Student: The most distinctive residue of this site is a tyrosine on a strand, with leucine-rich helices nearby. It belongs to a bacterial AMP-binding protein, possibly a single domain of it, and the binder is a nanobody.

The target sequence is SSDLYASRLAAHLAARGVTNESIVGVLSERSPDMLIAVLAVLKAGGAYLPLDPAYPKERLSYMLKDSGASLLLTQPGCSAPNFSGETLEVDMTSLASEKAENQ

The starting nanobody is QVQLVESGGGLVQAGGSLRLSCAASGSTFIFLSMGWYRQAPGKQRELVAVITPGGRIAYADSVEGRSTISSDNAKNTVYLQLSSLKPEDTAVYYCNAQARDRSGATIIGKYWGQGTQVTVSS

Modelled complex:
């Protein structure tokens, strides 16, 4: 379920230091997969910053810097902007496939 | 800034229903999320339901099918309808909002209400 996938991602985010003081950028097309990433950030206690991949990379970099974001979650196939913090590529469909293949 | 005031909690028998309300007031903001968390005795606070821009809604598995989140944007109010209540739903329910405080700015605020107690008796 979306809740289960979001909980798993939230645990990963918490392990990387996401707390209630953290801002996490979410660079994704508007989609059900974006909602999972948003839920994960909320479950980890952080706040999310939505980033539209259609924006110029300079604008995306400014938004990340201005917000004080410490982590950026990206959708596969999205070009990441320049960002001084950590970037994680998250493929929600790949996570679902990996779970199905686990014995 | 943004102030959140919950109401609608109380004592209800198992199988009953309650409607929680959260009214937001304060300076003009663009909301990124509004929703509900709960904290049962001896447990960590958990997400219950959230609504995001464009009307996208998510529920925790524990309440899916038994809860409905909705909003009245004209009143800056979010509702959580709880039905088929069980004793394990007993908790303090907290309204939460994340908001951007100006257009184009990337300053994000997080806001919590004081909580409203829901007690479900068997």
């Amino acid at each position: 379920s979306s809740d289960l996938y979001a909980s798993r991602l939230a645990a990963h985010l918490a392990a990387r230091g996401v707390t209630n003081e953290s801002i996490v950028g979410v660079l994704s097309e508007r989609s059900p997969d974006m909602l999972i990433a948003v839920l994960a950030v909320l479950k980890a206690g952080g706040a999310y910053l939505p980033l539209d991949p259609a924006y110029p990379k300079e604008r995306l970099s400014y938004m990340l810097k201005d917000s004080g974001a410490s982590l950026l979650l990206t959708q596969p196939g999205c070009s990441a902007p320049n960002f001084s913090g950590e970037t994680l590529e998250v493929d929600m469909t790949s996570l679902a496939s990996e779970k199905a293949e686990n014995q | 800034q943004v102030q959140l005031v919950e109401s609608g909690g109380g004592l209800v028998q198992a199988g009953g229903s309650l409607r929680l309300s959260c009214a937001a007031s304060g300076s003009t903001f663009i909301f990124l999320s509004m929703g509900w968390y709960r904290q049962a005795p001896g447990k960590q606070r958990e997400l219950v339901a959230v609504i995001t821009p464009g009307g996208r809604i998510a529920y925790a598995d524990s309440v899916e099918g038994r809860s409905t989140i909705s909003s009245d944007n004209a009143k800056n109010t979010v509702y959580l309808q709880l039905s088929s209540l069980k004793p394990e739903d007993t908790a303090v329910y907290y309204c939460n909002a994340q908001a951007r405080d100006r257009s184009g700015a990337t300053i994000i605020g997080k806001y919590w209400g004081q909580g409203t107690q829901v007690t479900v008796s068997s």

How do they meet?

Tutor: All the structures and binding effects here are computed, with none measured. Numbering runs sequentially along each chain, without an antibody scheme. The tyrosine is target Y48, and its strand is met by binder L32 in CDR1 and Q98 in CDR3. More of CDR3 reaches target L49 and D66, while CDR2 faces the helix carrying target L35, L39 and L42. Each candidate is a mutation of the incumbent, the best design so far.

Student: What does R56I do in CDR2?

Tutor: Predicted affinity falls, so the starting design stays. Binder R56 lies against target S31, whereas isoleucine reaches target L35 and L39. The pose shifts, however: binder L32 leaves target P50, and binder E64 approaches the like-charged target D3. The new hydrophobic contacts apparently do not repay that disturbance.

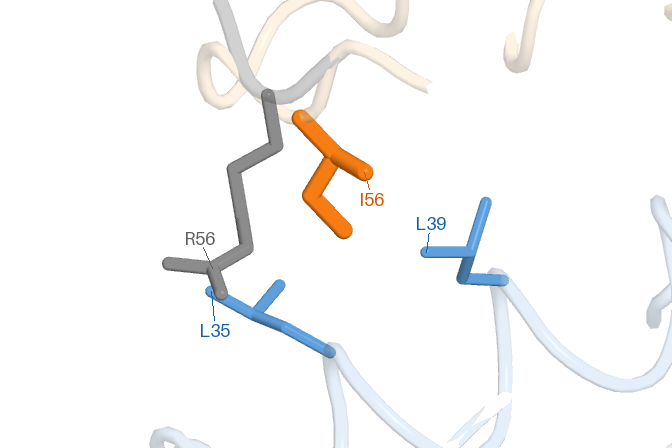
R56I near target L35 and L39, with the old binder laid onto the new pose; close-ups show the old side chain gray, the new one orange and target residues blue. Dashes in these pictures mark polar contacts in a single prediction; the description keeps to bonds found in a majority of the models.

Student: And G54D, in the same loop?

Tutor: The modelled interaction gets stronger, and this candidate becomes the incumbent. Neither glycine nor aspartate makes a steady target contact here, so contacts do not explain the gain. Attraction to the nearby, positively charged target R30 is one possibility.

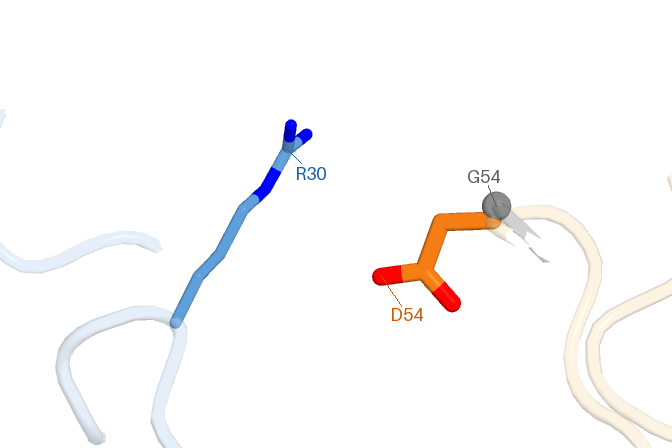
G54D, shown with target R30.

Student: What about T106L in CDR3?

Tutor: Predicted affinity falls sharply, and threonine stays. Binder T106 touches target L49, D66 and S67, bonding to D66 through both backbone and side chain. Leucine keeps the backbone hydrogen bond and rests on target M63 and S67, but has no hydroxyl to offer. Binder Q98 also loses its bond to the backbone of target G46, so the cost may lie beyond position 106.

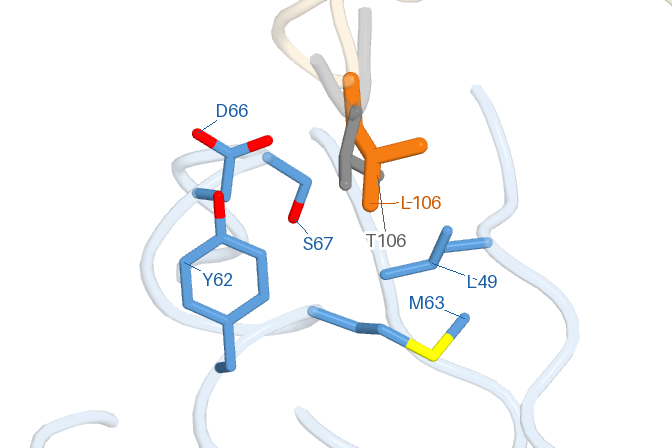
T106L among target L49, Y62, M63, D66 and S67.

Student: How does Q98N fare in CDR3?

Tutor: The modelled interaction gets much weaker, so glutamine is retained. Binder Q98 rests on target L42 and A47 and hydrogen-bonds to the backbone of G46 and Y48. Asparagine has the same amide on a shorter arm, and keeps the Y48 bond while losing G46 and L42. Binder K110 also lets go of target N20. Reach seems to matter as much as the chemical group.

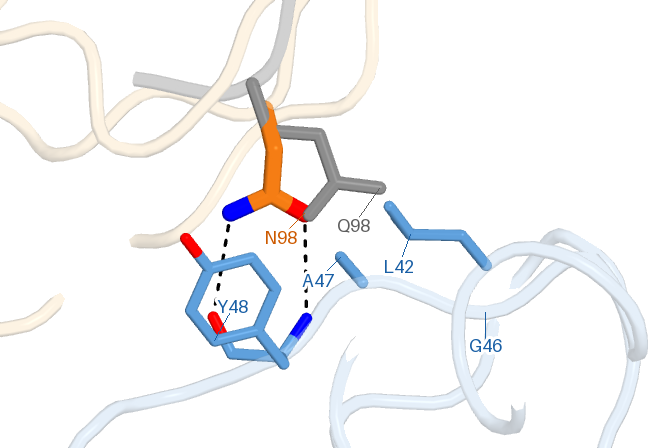
Q98N with target L42, G46, A47 and Y48.

Student: Does I108V, also in CDR3, change anything?

Tutor: It lowers predicted affinity and is dropped. Binder I108 sits against target I23 and L49, which valine, a carbon smaller, only grazes. The bonds from binder Q98 to target G46 and from binder K110 to target N20 disappear too. The larger side chain probably helps seat the loop.

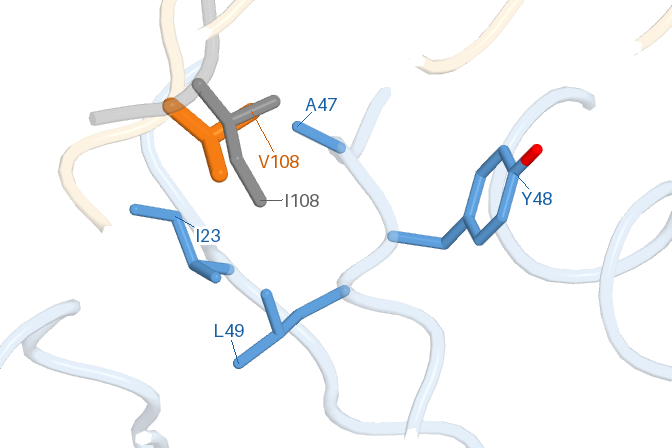
I108V beside target I23, A47, Y48 and L49.

Student: What happens with K110R, further along CDR3?

Tutor: There is a large fall in predicted affinity, and the incumbent stands. Arginine repeats lysine's contacts, bonding to the backbone of target N20 and G45 and touching A47, so the local picture offers no explanation. Elsewhere, binder A58 leaves target L35, binder D61 loses its bond to target S1, and binder E64 nears target D3. Accommodating the bulkier group may unsettle the wider interface.

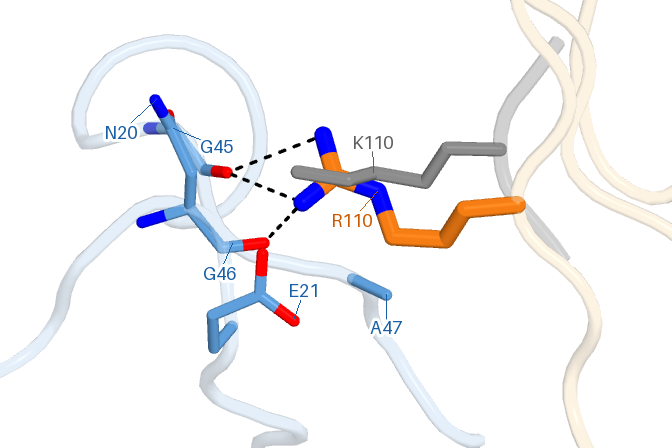
K110R with target N20, E21, G45, G46 and A47.

Student: What is the result of T52L in CDR2?

Tutor: Predicted affinity rises, giving a new incumbent with G54D+T52L. Binder T52 only brushes target L35 and Y48, whereas leucine settles against L35 and V38. A longer, nonpolar side chain plausibly suits this greasy helix face, even though binder A58 loses target L35 and binder I108 loses target I23.

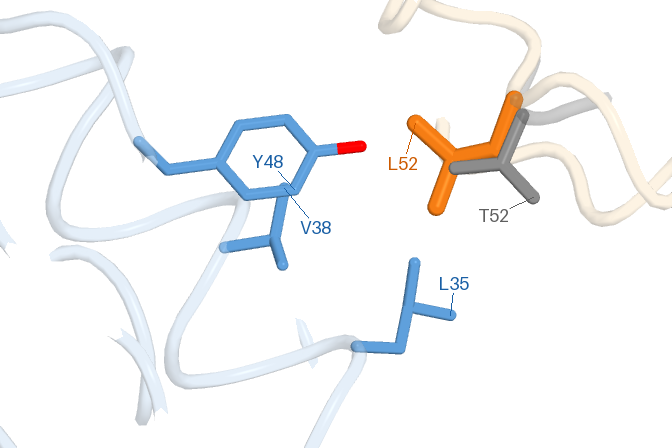
T52L next to target L35, V38 and Y48.

Student: How about L32V in CDR1?

Tutor: This makes the modelled interaction weaker, so leucine remains. Both residues touch target Y48 and P50 and make a backbone hydrogen bond with Y48. The losses lie elsewhere, including binder L52 against target V38 and binder L47 against target K43. Perhaps the shorter valine changes how the nanobody sits.

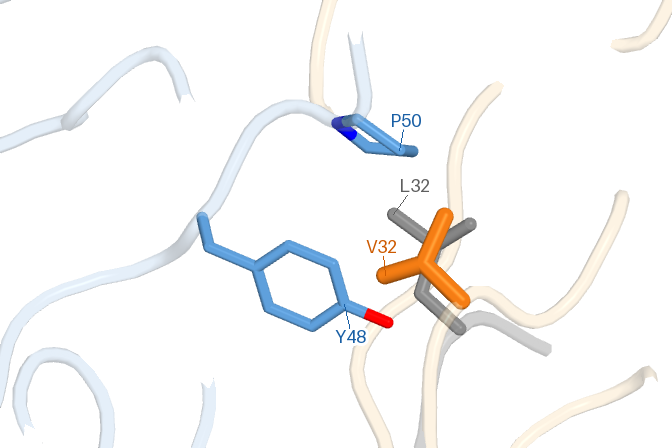
L32V with target Y48 and P50.

Student: What does T106L do on this incumbent?

Tutor: Predicted affinity is essentially unchanged, and the mutation is not adopted. Leucine again gives up the side-chain bond to target D66 and the contact with L49, and picks up M63. This time binder Q98 keeps its bonds and binder I108 regains target I23. The earlier penalty therefore seems to depend on the surrounding design.

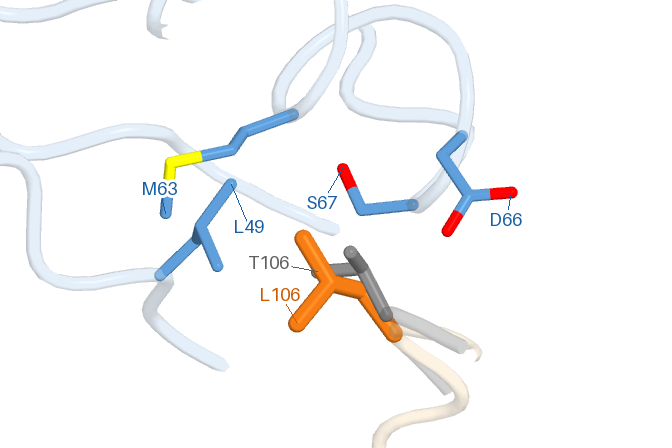
T106L with target L49, M63, D66 and S67.

Student: And K110S?

Tutor: The modelled interaction holds about level, so lysine stays. Serine has no steady target contact, giving up the bonds to target N20 and G45 and the contact with A47, while binder I108 regains target I23. Lysine's bonds may bring little net benefit, as can happen when water competes for exposed polar groups.

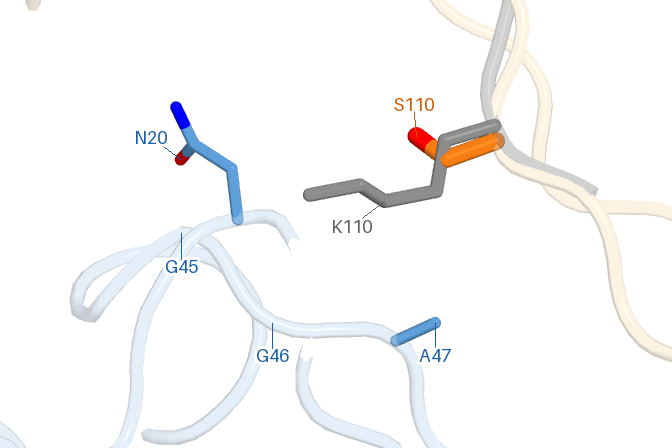
K110S with target N20, G45, G46 and A47.

Student: Where does R100K in CDR3 lead?

Tutor: To no real change in predicted affinity, leaving the incumbent in place. Binder R100 merely skims target M63, and lysine makes no lasting contact. Keeping the charge at such a peripheral position probably alters little.

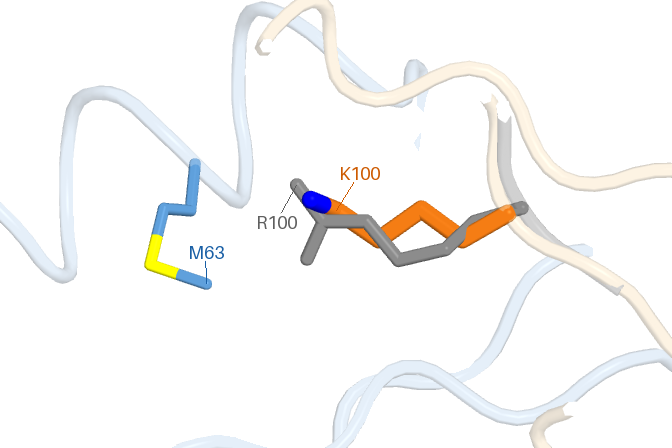
R100K, shown with target M63.

Student: What about R56M?

Tutor: The modelled interaction gets stronger, and the incumbent now carries G54D+T52L+R56M. Binder R56 bonds to the backbone of target S31 but sits near the like-charged R30. Methionine removes that repulsion and lies on target L35. Binder A58 regains L35, and framework residue L47 moves from target K43 onto L39 and L42. Isoleucine is also nonpolar, so methionine's flexible, unbranched chain may be the difference, although the two are compared on different incumbents.

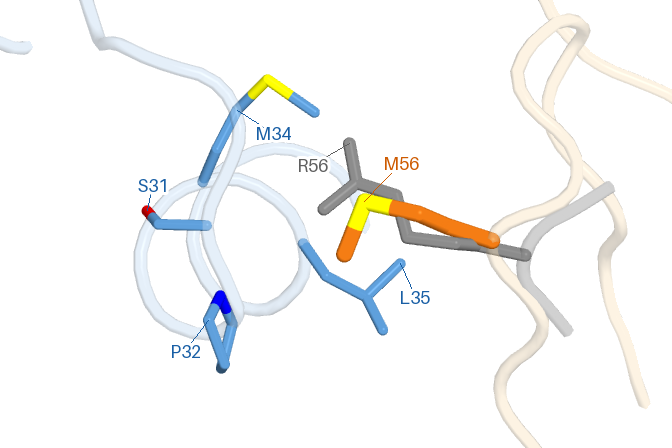
R56M near target S31, P32, M34 and L35.

Student: With that in place, how does T106L do?

Tutor: Predicted affinity stays about the same, and threonine is kept. Leucine preserves the backbone bond to target D66 and the contact with S67, trading the side-chain bond for contact with M63. The exchange looks roughly even here.

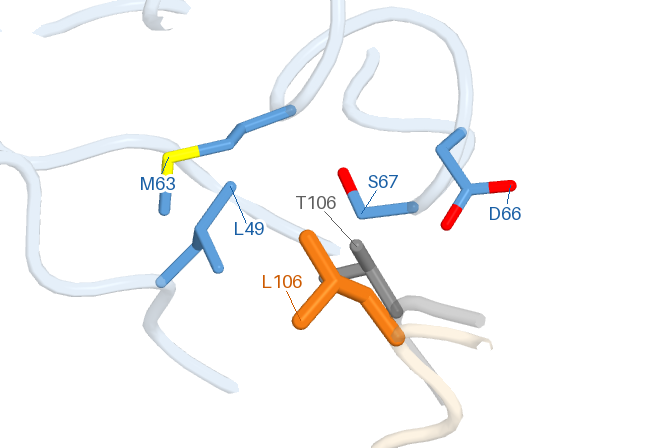
T106L beside target L49, M63, D66 and S67.

Student: What comes of L52Y?

Tutor: Predicted affinity drops steeply, and the candidate is set aside. Binder L52 fits against target L35 and V38, but with tyrosine the complex has no reliable pose, so its contacts cannot be interpreted. The ring may be too bulky, though that is only a guess.

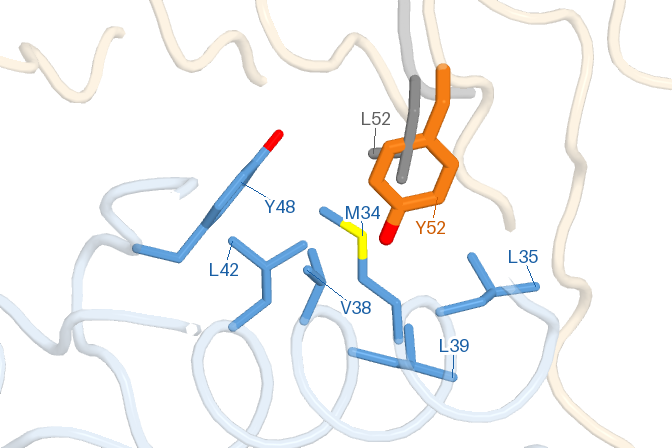
L52Y with target M34, L35, V38, L39, L42 and Y48.

Student: And A105G in CDR3?

Tutor: The modelled interaction is neither stronger nor weaker to speak of, so alanine stays. Both residues only graze target D66. Binder T106 gains a bond to the backbone of target S67, but glycine's extra flexibility could offset that.

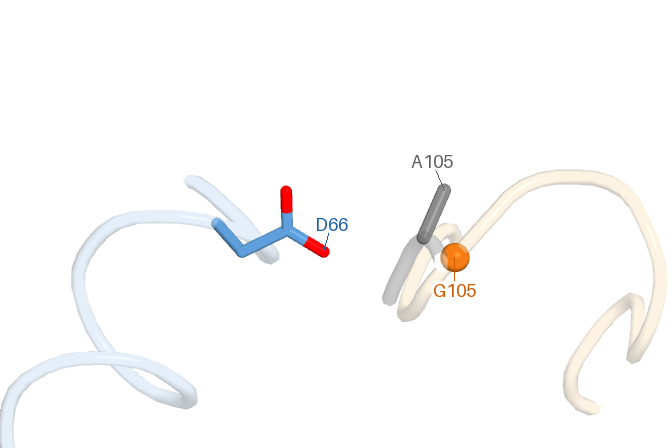
A105G next to target D66.

Student: What is the effect of T28N in CDR1?

Tutor: It leaves predicted affinity much as it is and is not carried forward. Neither side chain steadily touches the target, so one small polar residue presumably serves as well as the other.

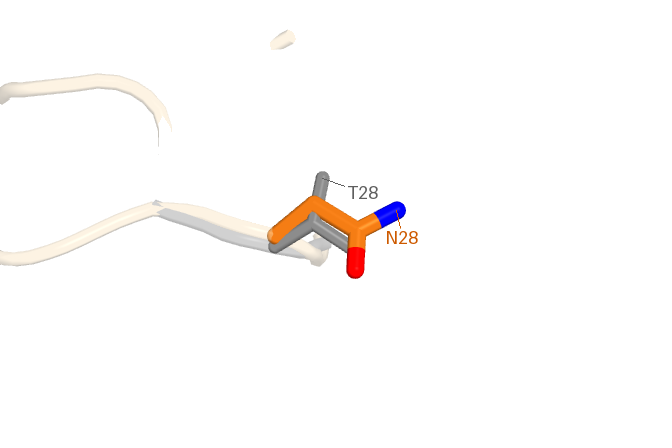
T28N, with no target residue close enough to draw.

Student: How does L32R turn out?

Tutor: Predicted affinity falls, and leucine stays. Arginine keeps the backbone bond to target Y48 and the contacts with Y48 and P50, but binder L47 slips off target L39 and L42, back to K43. As with valine, the losses appear elsewhere, suggesting that leucine's shape helps position the rest of the binder.

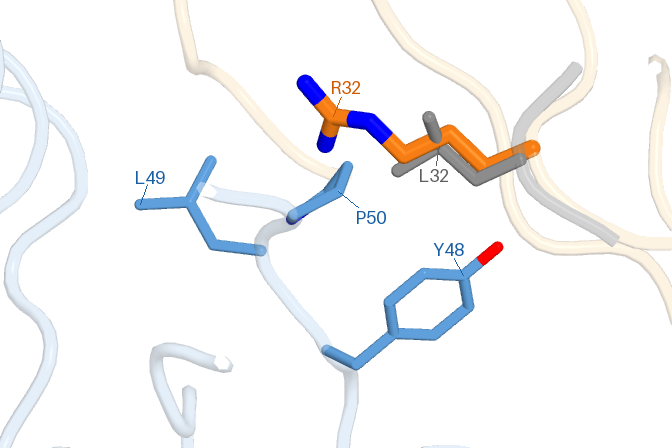
L32R with target Y48, L49 and P50.

Student: And L52W?

Tutor: The modelled interaction gets far weaker, so the incumbent holds. Tryptophan still touches target L35 and V38 and adds a hydrogen bond to Y48. However, binder L47 loses target L42, binder D54 loses target R30, and binder A58 loses target L35. The big ring probably props its neighbors away from the target, which would fit the tyrosine result too.

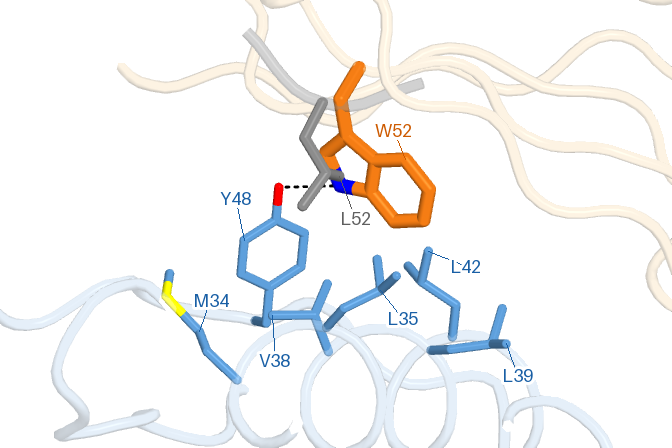
L52W with target M34, L35, V38, L39, L42 and Y48.

Student: Which design is best overall?

Tutor: The one with G54D+T52L+R56M, all in CDR2. Its predicted affinity is far above that of the start, and its interface is modelled with confidence. In this complex, binder D54 forms a salt bridge with target R30.

Its sequence is QVQLVESGGGLVQAGGSLRLSCAASGSTFIFLSMGWYRQAPGKQRELVAVILPDGMIAYADSVEGRSTISSDNAKNTVYLQLSSLKPEDTAVYYCNAQARDRSGATIIGKYWGQGTQVTVSS

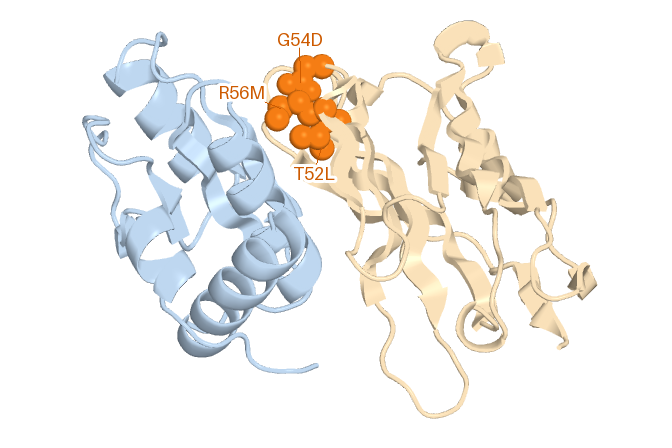
The whole final complex, with the target pale blue, the binder pale orange and side chains that differ from the start as orange spheres.

Student: So what does this target want from a binder?

Tutor: The predictions favor medium-sized nonpolar side chains against the helix bearing target L35, V38, L39 and L42. That means leucine at binder position 52 and methionine at 56, supported by binder L47 and A58. Near target R30, they favor aspartate at binder position 54, and apparently no competing positive charge at 56.

Along the target's Y48 strand, they favor exact fit: leucine at binder position 32, glutamine at 98 to reach the backbone of target G46 and Y48, and isoleucine at 108 against target I23 and L49. Binder T106 and K110 make hydrogen bonds that can be given up at little predicted cost in the later designs, while the substitutions at binder positions 28, 100 and 105 hardly register.

They disfavor large aromatic rings at binder position 52, shorter side chains at 32, 98 and 108, arginine at 32 or 110, and, at least in the starting design, isoleucine at 56. A new contact appears worthwhile only when the rest of the interface stays seated.